# An antibody Fv against the helical face of an ABM domain protein

The surface covered by this antibody Fv is a helical face of an ABM domain-containing protein from Bacteroidota, where hydrophobic side chains lie among lysines, glutamates and asparagines. All structures and effects on binding described here are computed, not measured.

Target sequence: MFVRIVKMSFHPEKIEAFLFNFNEKKEFIRKSAGCRLLELYRDKTNPSIFFTYSYWDTEQDLENYRNSDLFKGVWAKTKVLFNDKPQAWSLDKLTSLP

Starting Fv: VH: QVQLQESGPGLVKPSETLSLTCTVSGFSLTSQTIHWVRQAPGKGLEWLGVINTDKLKLYNTPFTSRLTISVDTSKNQFSLKLSSVTAADTAVYYCARKDPSDNYHWGQGTLVTVSS VL: EIVLTQSPDFQSVTPKEKVTITCRASQSVENNVHWYQQKPDQSPKLLIKHARKLVSGIPSRFSGSGSGTDFTLTINSLEAEDAATYYCQQDLYPPHTFGQGTKLEIK

Backbone model:
């Protein structure tokens, strides 16, 4: 299991469209094989900056999702709203404290 | 089966507010997306906006000052209000549900005439 | 706003012929184009979603093609019941927009 973080930045006037689109598909994304958590965050200082935080069982599970029709449809509607280049990280969890 | 039924006054005077209701039946409405579209007589289709059961909304830009879309989840009812109407707002008004598979299901529409 | 331009505006057609209707977007909408049929005094009926995907229950004589800016609806072997107005729609960018419509009549 590893952590996937995606940073996205949107034009201010397109934030509502992003939130609408994400809410429409979030449950299908969460139910993808190997996905164990899906959270959406917004930066407290810059409201145009958002992060998704997700757990995946294996890198293959994430790759299968990223090649799926679900991902392609979600990404098509999301990427047209960006005001800056998105970034993504796949991270090993080194420490976890309850 | 999901059913959509628009209802409204039929006739509205200029400068007043047009009010419509879309009732959705045949499903639990915990996660619904309803679009509003209108069609002037003999004309094409014009998208007005969209709302979901979480009350997230988008409006078509020309309508942002006059249009209010809302939902009452306890009654499975979606509402549209358009203020300061003119003859240009005469149209058949539709509600349409977008399902999780990206299919659009349309109501039968209701004609609203703006006339003195 | 993304403008969708259909061609032709009107076509008079003979049963059994192949009919082609085009939709051109003012900028790329990728595959986010949908096709509707509307008969007089009826609501629009979805035929094709995502440019090419036939909707369940729609006859296989209907097909869609294209991506980006240029899209086509094809009716292979037209039937009399296909007399209607046809619309393309994009839902990639709000505001969602429709083409101006193409009316098909039977000769």
């Amino acid at each position: 299991m590893f952590v996937r973080i995606v940073k996205m930045s949107f034009h201010p006037e397109k934030i509502e469209a992003f939130l609408f689109n994400f809410n429409e598909k979030k449950e299908f994304i969460r139910k993808s094989a190997g996905c164990r958590l899906l959270e959406l965050y917004r930066d407290k200082t810059n409201p145009s900056i958002f992060f998704t935080y997700s757990y995946w069982d294996t890198e293959q599970d994430l790759e299968n999702y990223r090649n799926s029709d679900l991902f392609k449809g979600v990404w098509a509607k999301t990427k047209v709203l960006f005001n800056d280049k998105p970034q993504a990280w796949s991270l090993d969890k080194l420490t976890s404290l309850p | 089966q999901v059913q959509l039924q628009e209802s409204g006054p039929g006739l509205v005077k200029p400068s007043e507010t047009l009010s419509l209701t879309c009732t959705v039946s045949g499903f639990s409405l915990t996660s619904q997306t309803i679009h509003w579209v209108r069609q002037a007589p003999g004309k094409g289709l014009e998208w007005l906006g969209v709302i979901n059961t979480d009350k997230l909304k988008l409006y078509n830009t020309p309508f942002t000052s006059r249009l209010t879309i809302s939902v009452d989840t306890s009654k499975n009812q979606f509402s549209l209000k358009l203020s300061s109407v003119t003859a240009a707002d005469t149209a058949v008004y539709y509600c349409a549900r977008k399902d999780p598979s990206d299919n659009y299901h349309w109501g039968q529409g209701t004609l609203v005439t703006v006339s003195s | 706003e993304i403008v969708l331009t259909q061609s032709p505006d009107f076509q008079s057609v003979t049963p059994k012929e192949k009919v082609t209707i085009t939709c051109r977007a003012s900028q790329s909408v990728e595959n986010n184009v949908h096709w509707y049929q509307q008969k007089p005094d009826q609501s629009p009926k979805l035929l094709i979603k995502h440019a090419r995907k036939l909707v369940s229950g729609i006859p296989s004589r209907f097909s869609g093609s294209g991506s980006g800016t240029d899209f086509t609806l094809t009716i292979n072997s037209l039937e009399a019941e296909d007399a209607a107005t046809y619309y393309c729609q994009q839902d990639l960018y709000p505001p969602h927009t429709f083409g101006q419509g193409t009316k098909l009549e039977i000769k």

Binder residues carry the prefix H: (heavy chain) or L: (light chain), and unprefixed residues belong to the target. Numbering is sequential along each chain. Each mutant is compared with its parent, the best design up to that point.

At the start, H:Thr33, H:Val50, H:Asn52, H:Leu56 and H:Leu58 surround Phe20. In CDR-H3, H:Pro100 rests against Phe28, while H:Lys98 and H:Asp102 form salt bridges with Glu24 and Lys25, respectively. The light chain covers Ala76, Lys77, Lys79 and Val80.

## The edges at Glu27 and Val80

With H:Ser31Lys/H:Ser101Leu/L:Pro94Asp, the modelled interface improves. H:Ser31 in CDR-H1 has no lasting contact, whereas the longer lysine lies against Glu27, bringing positive charge toward an acidic residue. Neither residue at H:101 engages the target, and both at L:94 only graze Ala17. The lysine is thus the likeliest contributor, although it is not tested alone. This mutant becomes the parent.

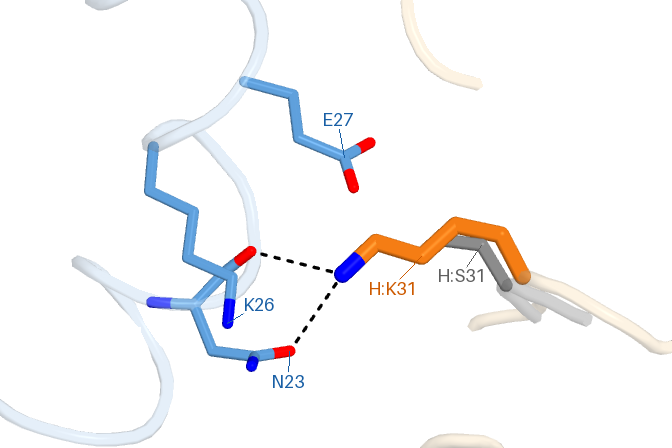
H:Ser31Lys is shown with Asn23, Lys26 and Glu27, with the old side chain in gray, the new one in orange and target residues in blue. The close-ups each come from a single predicted structure, whose polar contacts are dashed; only those that persist from model to model count as bonds in the text.

L:Tyr93Phe leaves the modelled interface about as it was, and the parent is kept. Either ring at this CDR-L3 position sits against Val80, which suggests that the hydroxyl adds little beside a nonpolar partner. Elsewhere, H:Lys98 loses its packing against Glu24 at no evident cost.

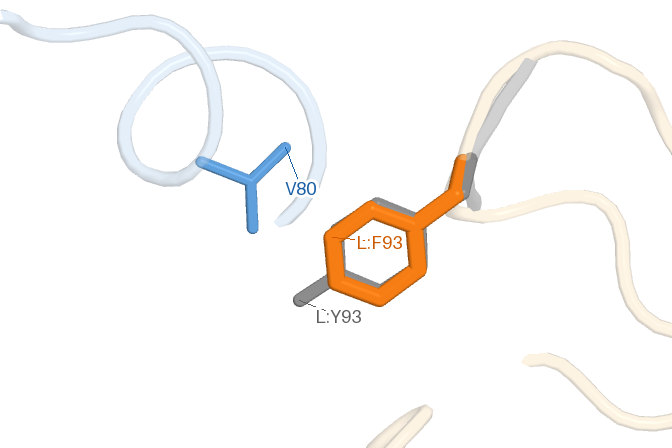
L:Tyr93Phe is shown beside Val80.

## Around Phe20 and Phe28

The modelled interface deteriorates sharply with H:Thr33Asp/H:Asn52Phe. In the parent, both residues lie against Phe20, and H:Asn52 also hydrogen-bonds to Asn23. The mutant cannot be placed reliably on the target, so its contacts are unknown. A carboxylate beside the aromatic ring could be responsible, as could a bulky side chain unable to make the hydrogen bond.

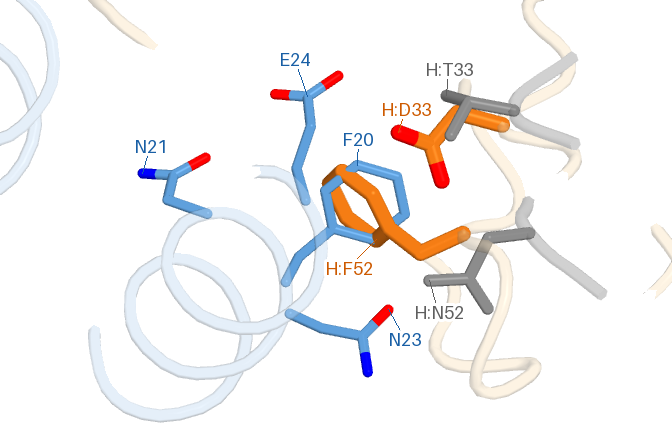
H:Thr33Asp/H:Asn52Phe is laid onto the parent's pose, with Phe20, Asn21, Asn23 and Glu24.

H:Asn52Asp/H:Pro100Gln/L:Arg52Ser causes a large deterioration, and no dependable binding geometry emerges. L:Arg52 in CDR-L2 has no stable target contact in the parent. Suspicion therefore falls more on the heavy chain, where one edit adds charge beside Phe20 and Asn23 and the other replaces the rigid proline against Phe28.

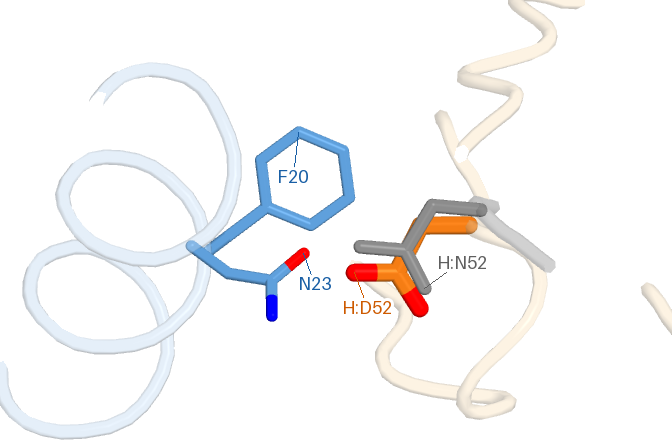
H:Asn52Asp is superimposed on the parent's pose near Phe20 and Asn23.

In the H:Asn52Asp/H:Lys55Gly/H:Pro100Gln mutant, the modelled interface deteriorates severely, and the placement of the Fv is again uncertain. H:Lys55 does not engage the target, although glycine might loosen CDR-H2. The two edits shared with the preceding mutant offer the simpler explanation.

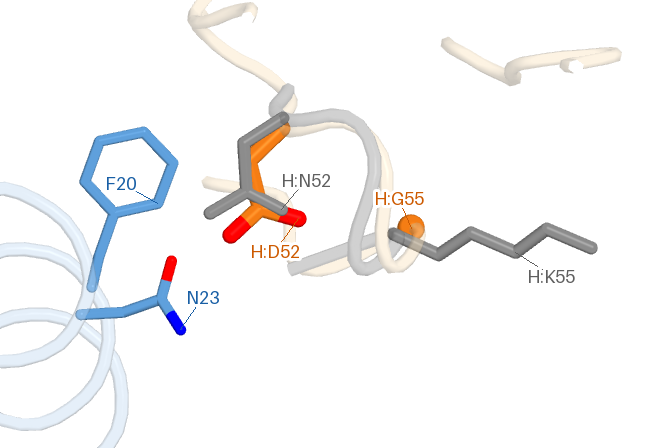
H:Asn52Asp/H:Lys55Gly is overlaid on the parent's pose, with Phe20 and Asn23.

H:Pro100Gln alone leaves the modelled interface essentially unchanged, so the parent stays. Glutamine lies against Phe28 as proline does, presumably through its methylene groups. This tolerance points to H:Asn52Asp as the damaging edit in the two preceding mutants.

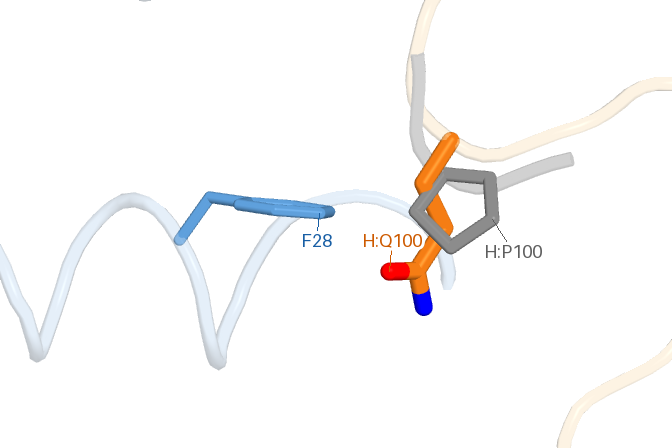
H:Pro100Gln is shown next to Phe28.

## Asn23 and the patch from Ala76 to Val80

With H:Asp54His/L:Asn32Glu/L:His96Tyr, the modelled interface deteriorates. H:Asp54 in CDR-H2 hydrogen-bonds to Asn23, which the histidine here only brushes. The edited light-chain residues remain marginal, L:32 shifting from Ala76 to Lys77 and L:96 from Lys77 to Asn21. H:Thr33 takes over packing against Glu24 from H:Lys98 and hydrogen-bonds to it, and L:Asp91 gains a salt bridge with Lys77. The lost bond to Asn23 may outweigh these gains, but no edit is isolated.

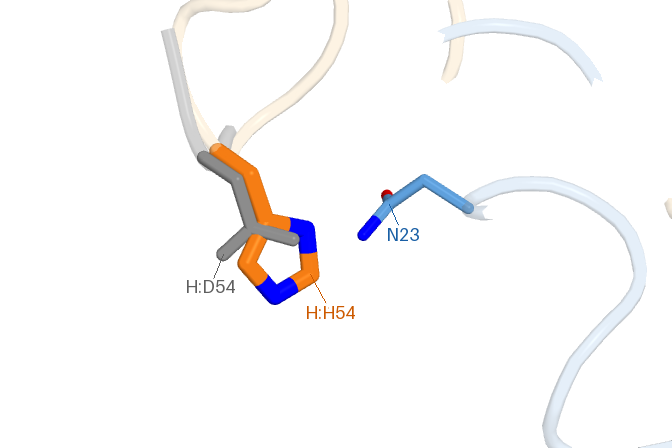
H:Asp54His is shown with Asn23.

H:Asp54Lys/H:Leu56His/L:Leu92Ile makes the modelled interface deteriorate greatly. Lysine reverses the charge at H:54 and loses hold of Asn23. H:His56 keeps leucine's contacts with Phe20 and Asn23 and adds a hydrogen bond to the latter, while L:Ile92 reaches Val80 as well as Ala76 and Lys77. Plausible costs are the lost bond at H:54 and a more polar neighbor for Phe20.

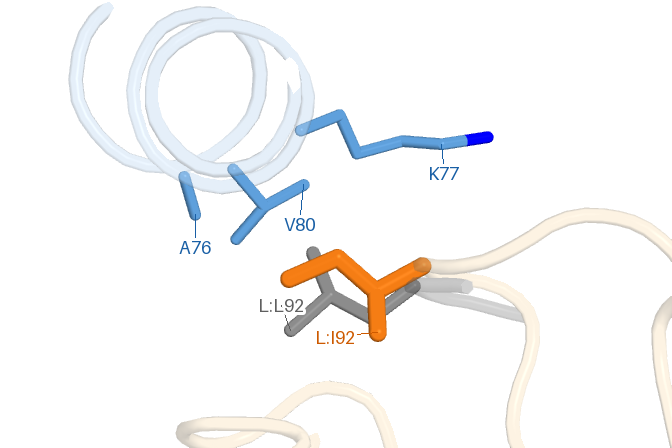
L:Leu92Ile is shown with Ala76, Lys77 and Val80.

On its own, H:Asn52Asp produces a steep deterioration, leaving no reliable model of the complex. Aspartate is nearly the size of asparagine, but it is charged and cannot donate a hydrogen bond. It probably suits poorly a site against Phe20 and Asn23, with the acidic Glu24 and H:Asp54 nearby. This edit suffices to explain the losses in both earlier mutants that contain it.

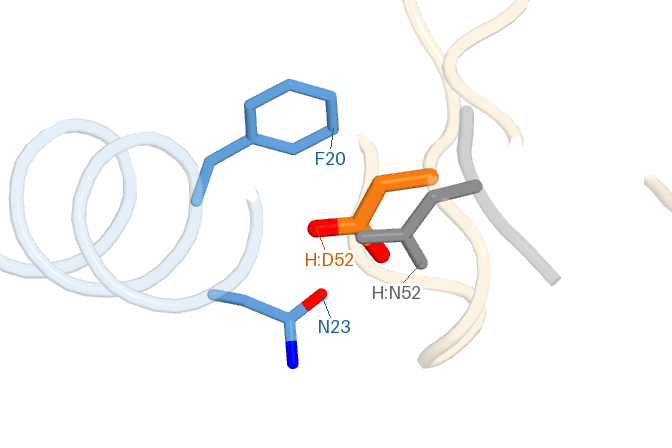
H:Asn52Asp is placed on the parent's pose beside Phe20 and Asn23.

The modelled interface holds roughly level with H:Asp54Glu/L:Leu92Asn, which is not carried forward. Glutamate preserves both the charge and the hydrogen bond to Asn23. In CDR-L3, leucine's packing against Ala76 and Lys77 gives way to glancing contacts with these residues and Val80, suggesting that close packing at L:92 is dispensable.

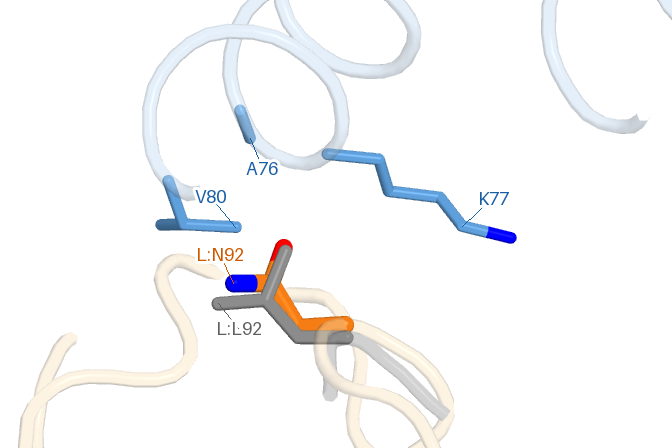
L:Leu92Asn is shown near Ala76, Lys77 and Val80.

For H:Lys31Asn/H:Asp54Gln/H:Leu56Phe, the modelled interface deteriorates. H:Asn31 hydrogen-bonds to Glu27 but gives up lysine's packing and charge, and H:Gln54 skims Asn23 without bonding to it. H:Phe56 adds Leu19 to the contacts with Phe20 and Asn23. Any benefit from the larger ring may be masked by the other two edits.

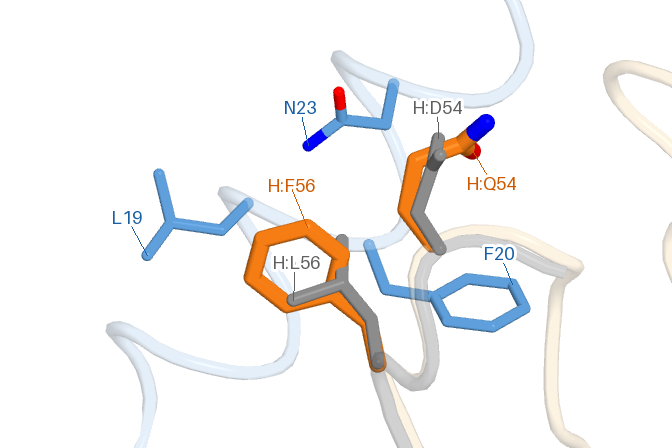
H:Asp54Gln/H:Leu56Phe is shown with Leu19, Phe20 and Asn23.

H:Asn52Asp/H:Asp54Asn/L:Asn32Gln brings a deterioration, though a smaller one than H:Asn52Asp alone. H:Asp52 stays against Phe20, but neither it nor H:Asn54 hydrogen-bonds to Asn23, and L:Gln32 only grazes Gly73 and Lys77. New contacts elsewhere, with Leu19, Lys25 and Val80, do not make up the difference. Neutralizing H:54 may make a negative charge at H:52 easier to accommodate.

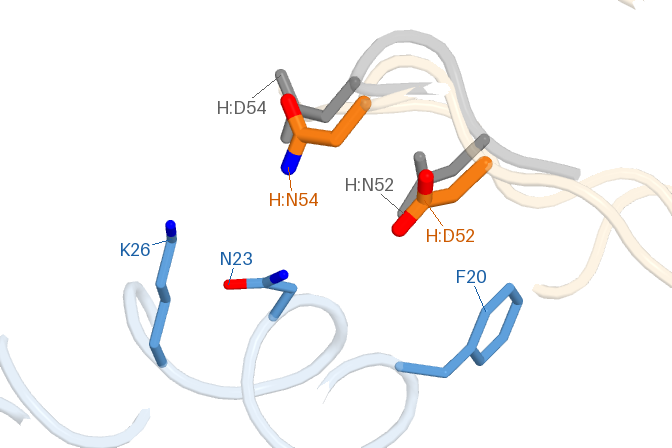
H:Asn52Asp/H:Asp54Asn is shown with Phe20, Asn23 and Lys26.

With H:Thr33Ser/L:Leu92Trp, the modelled interface deteriorates drastically, and the Fv has no well-defined position on the target. Serine removes a methyl group from a residue that touches Phe20, while tryptophan may be too large for leucine's place against Ala76 and Lys77. The two effects cannot be separated.

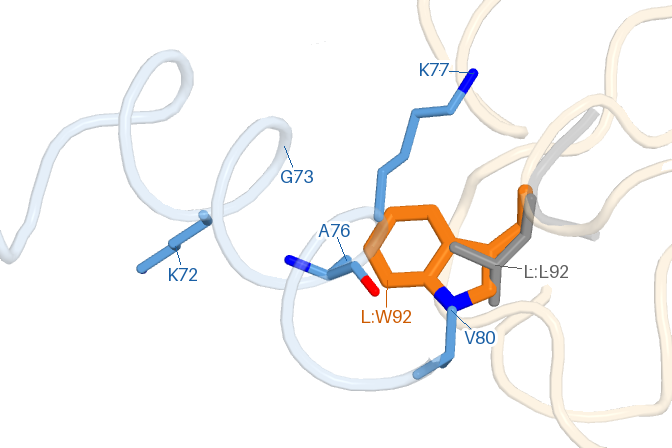
L:Leu92Trp is laid onto the parent's pose, with Lys72, Gly73, Ala76, Lys77 and Val80.

The modelled interface deteriorates in the H:Asp54Thr/H:Leu56Phe/H:Pro100Leu mutant. H:Phe56 again reaches Leu19, and H:Leu100 keeps the contact with Phe28, but H:Thr54 no longer holds Asn23. Glu24 exchanges its salt bridge with H:Lys98 for contacts with H:Lys31 and H:Thr33. Once more, a poorer prediction accompanies loss of the hydrogen bond at H:54.

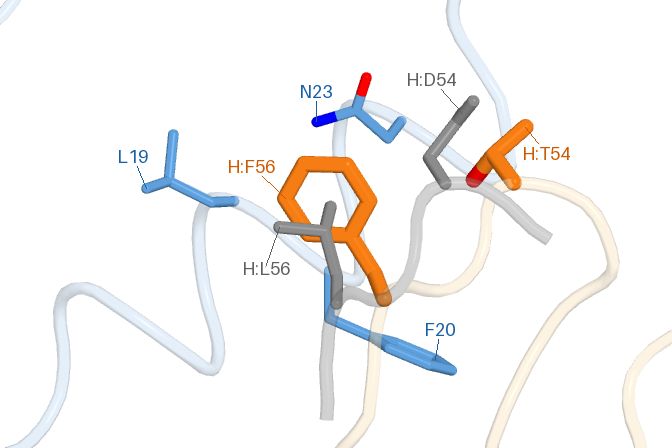
H:Asp54Thr/H:Leu56Phe is shown beside Leu19, Phe20 and Asn23.

H:Asp54His/H:Pro100Gln/L:Tyr93Leu improves the modelled interface and becomes the parent. In this combination, histidine does keep the hydrogen bond to Asn23, while H:Gln100 stays against Phe28 and L:Leu93 against Val80. Glu24 leaves H:Lys98 to pack against and hydrogen-bond with H:Thr33, and L:Leu92 reaches Val80. Similar shifts occur in mutants that fare no better than their parent, so the contacts do not identify the source of the gain.

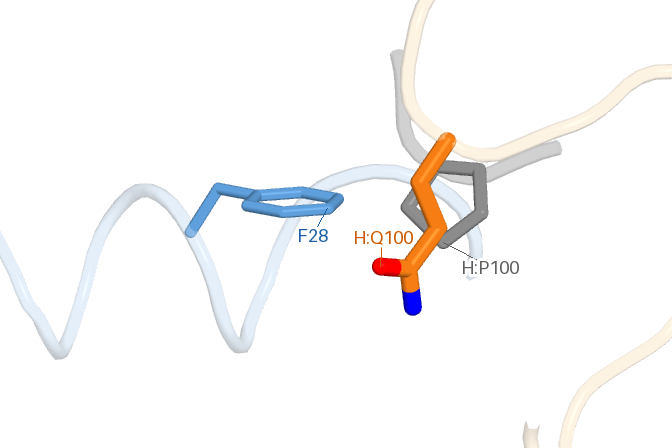
H:Pro100Gln is shown with Phe28.

## The helix from Glu16 to Asn23

With L:His96Tyr alone, the modelled interface improves, and the edit is carried forward. Histidine at this CDR-L3 position has no persistent contact, whereas tyrosine just reaches Asn21. H:Lys31 also gains a hydrogen bond to the backbone of Asn23. So light a touch by tyrosine explains little, and the larger ring may instead help position neighboring loops. Its earlier appearance in a poorer mutant, alongside L:Asn32Glu, suggests that other edits can mask or alter its effect.

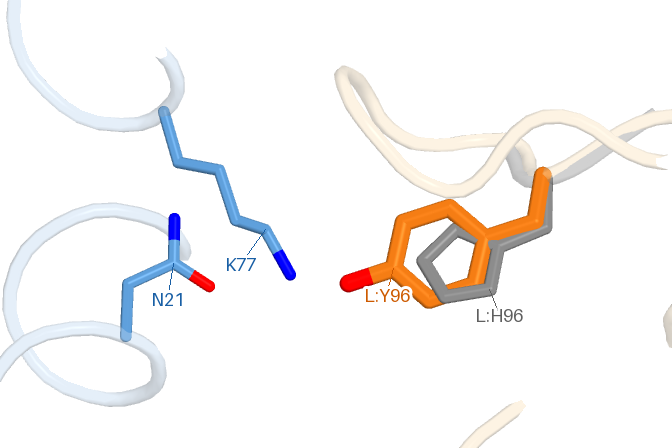
L:His96Tyr is shown with Asn21 and Lys77.

H:Leu58Val/L:Glu30Val/L:Leu93Gly leads to a large deterioration. The shorter H:Val58 keeps Ala17 and Phe20 but loses Glu16. In CDR-L1, L:Val30 forfeits both the salt bridge with Lys79 and the packing against Ala76. L:Gly93 loses faint contacts with Lys14, Val80 and Leu81 and may make its loop more flexible. All three edits could contribute, and gains elsewhere, including hydrogen bonds to Glu16 and Lys77, do not compensate.

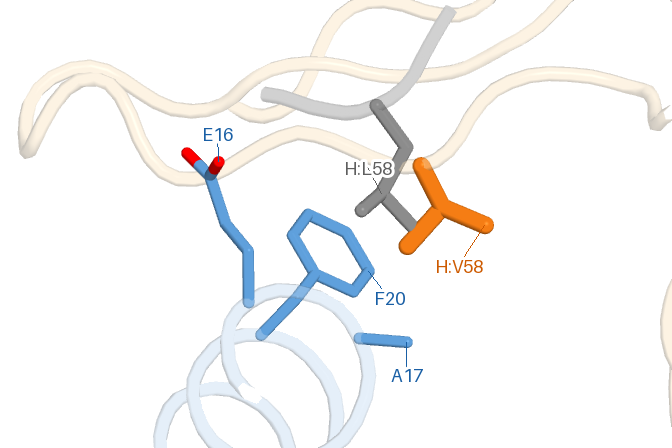
H:Leu58Val is shown with Glu16, Ala17 and Phe20.

The modelled interface improves with H:Gln32Ile/H:Leu56Phe, and both edits are kept. Neither residue at H:32 has a stable target contact, while H:Phe56 spans Leu19, Phe20 and Asn23. H:Thr33 and H:Asn52 lose their packing against Phe20, but H:Asn52 now hydrogen-bonds to Asn23 and Glu24, and H:His54 settles against Asn23. Unlike the earlier H:Phe56 mutants, this one retains the hydrogen bond at H:54, which may let the broader packing pay off. An indirect effect of H:Ile32 is also possible.

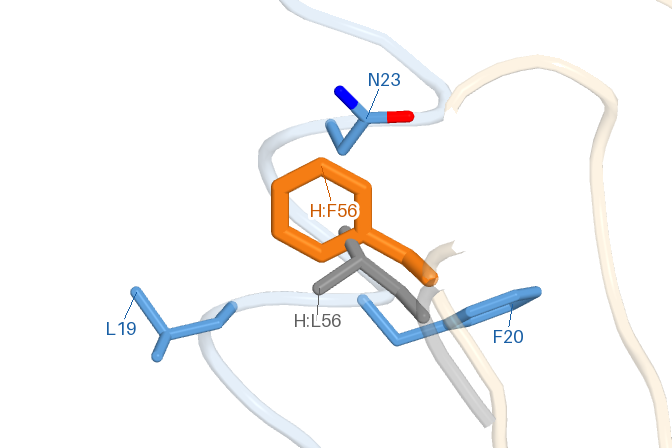
H:Leu56Phe is shown with Leu19, Phe20 and Asn23.

## The whole interface

This last mutant is the best design overall, and its confidently modelled interface is greatly improved over the start. It carries H:Ser31Lys/H:Gln32Ile/H:Asp54His/H:Leu56Phe/H:Pro100Gln/H:Ser101Leu and L:Tyr93Leu/L:Pro94Asp/L:His96Tyr.

Final Fv: VH: QVQLQESGPGLVKPSETLSLTCTVSGFSLTKITIHWVRQAPGKGLEWLGVINTHKFKLYNTPFTSRLTISVDTSKNQFSLKLSSVTAADTAVYYCARKDQLDNYHWGQGTLVTVSS VL: EIVLTQSPDFQSVTPKEKVTITCRASQSVENNVHWYQQKPDQSPKLLIKHARKLVSGIPSRFSGSGSGTDFTLTINSLEAEDAATYYCQQDLLDPYTFGQGTKLEIK

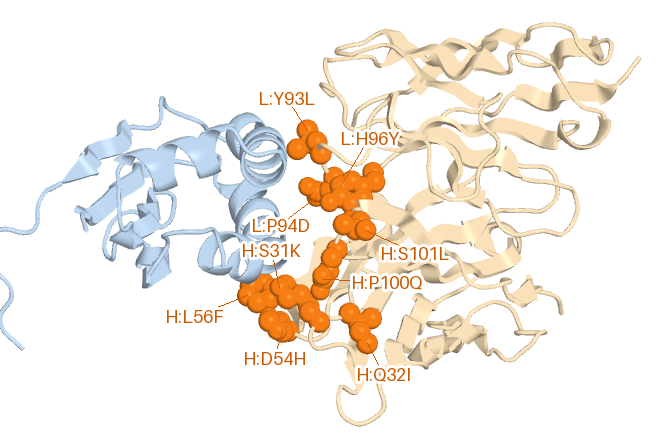
The final complex is shown with the target in pale blue, the binder in pale orange and side chains that differ from the start as orange spheres.

The predictions favor a hydrophobic cover for Phe20, supplied by H:Val50, H:Phe56 and H:Leu58, beside a polar network in which H:Thr33, H:Asn52 and H:His54 engage Asn23 and Glu24. Neutral asparagine is preferred at H:52. At H:54, aspartate, glutamate and histidine can each hydrogen-bond to Asn23, and every mutant modelled without that bond fares worse.

Around this center, the favored design pairs opposite charges: H:Lys31 with Glu27, H:Asp102 with Lys25, L:Glu30 with Lys79 and L:Lys53 with Asp69. Tyrosine is preferred to histidine at L:96. The packing sites at Phe28 and Val80 are more permissive, accepting proline or glutamine at H:100 and an aromatic residue or leucine at L:93.

The clearest edit to avoid is H:Asn52Asp. On the weaker evidence of combined edits, the predictions also disfavor replacing H:Thr33 or L:Asn32, placing lysine at H:54, introducing a large aromatic residue at H:52 or L:92, and trimming H:58 and L:93 while giving up the salt bridge to Lys79.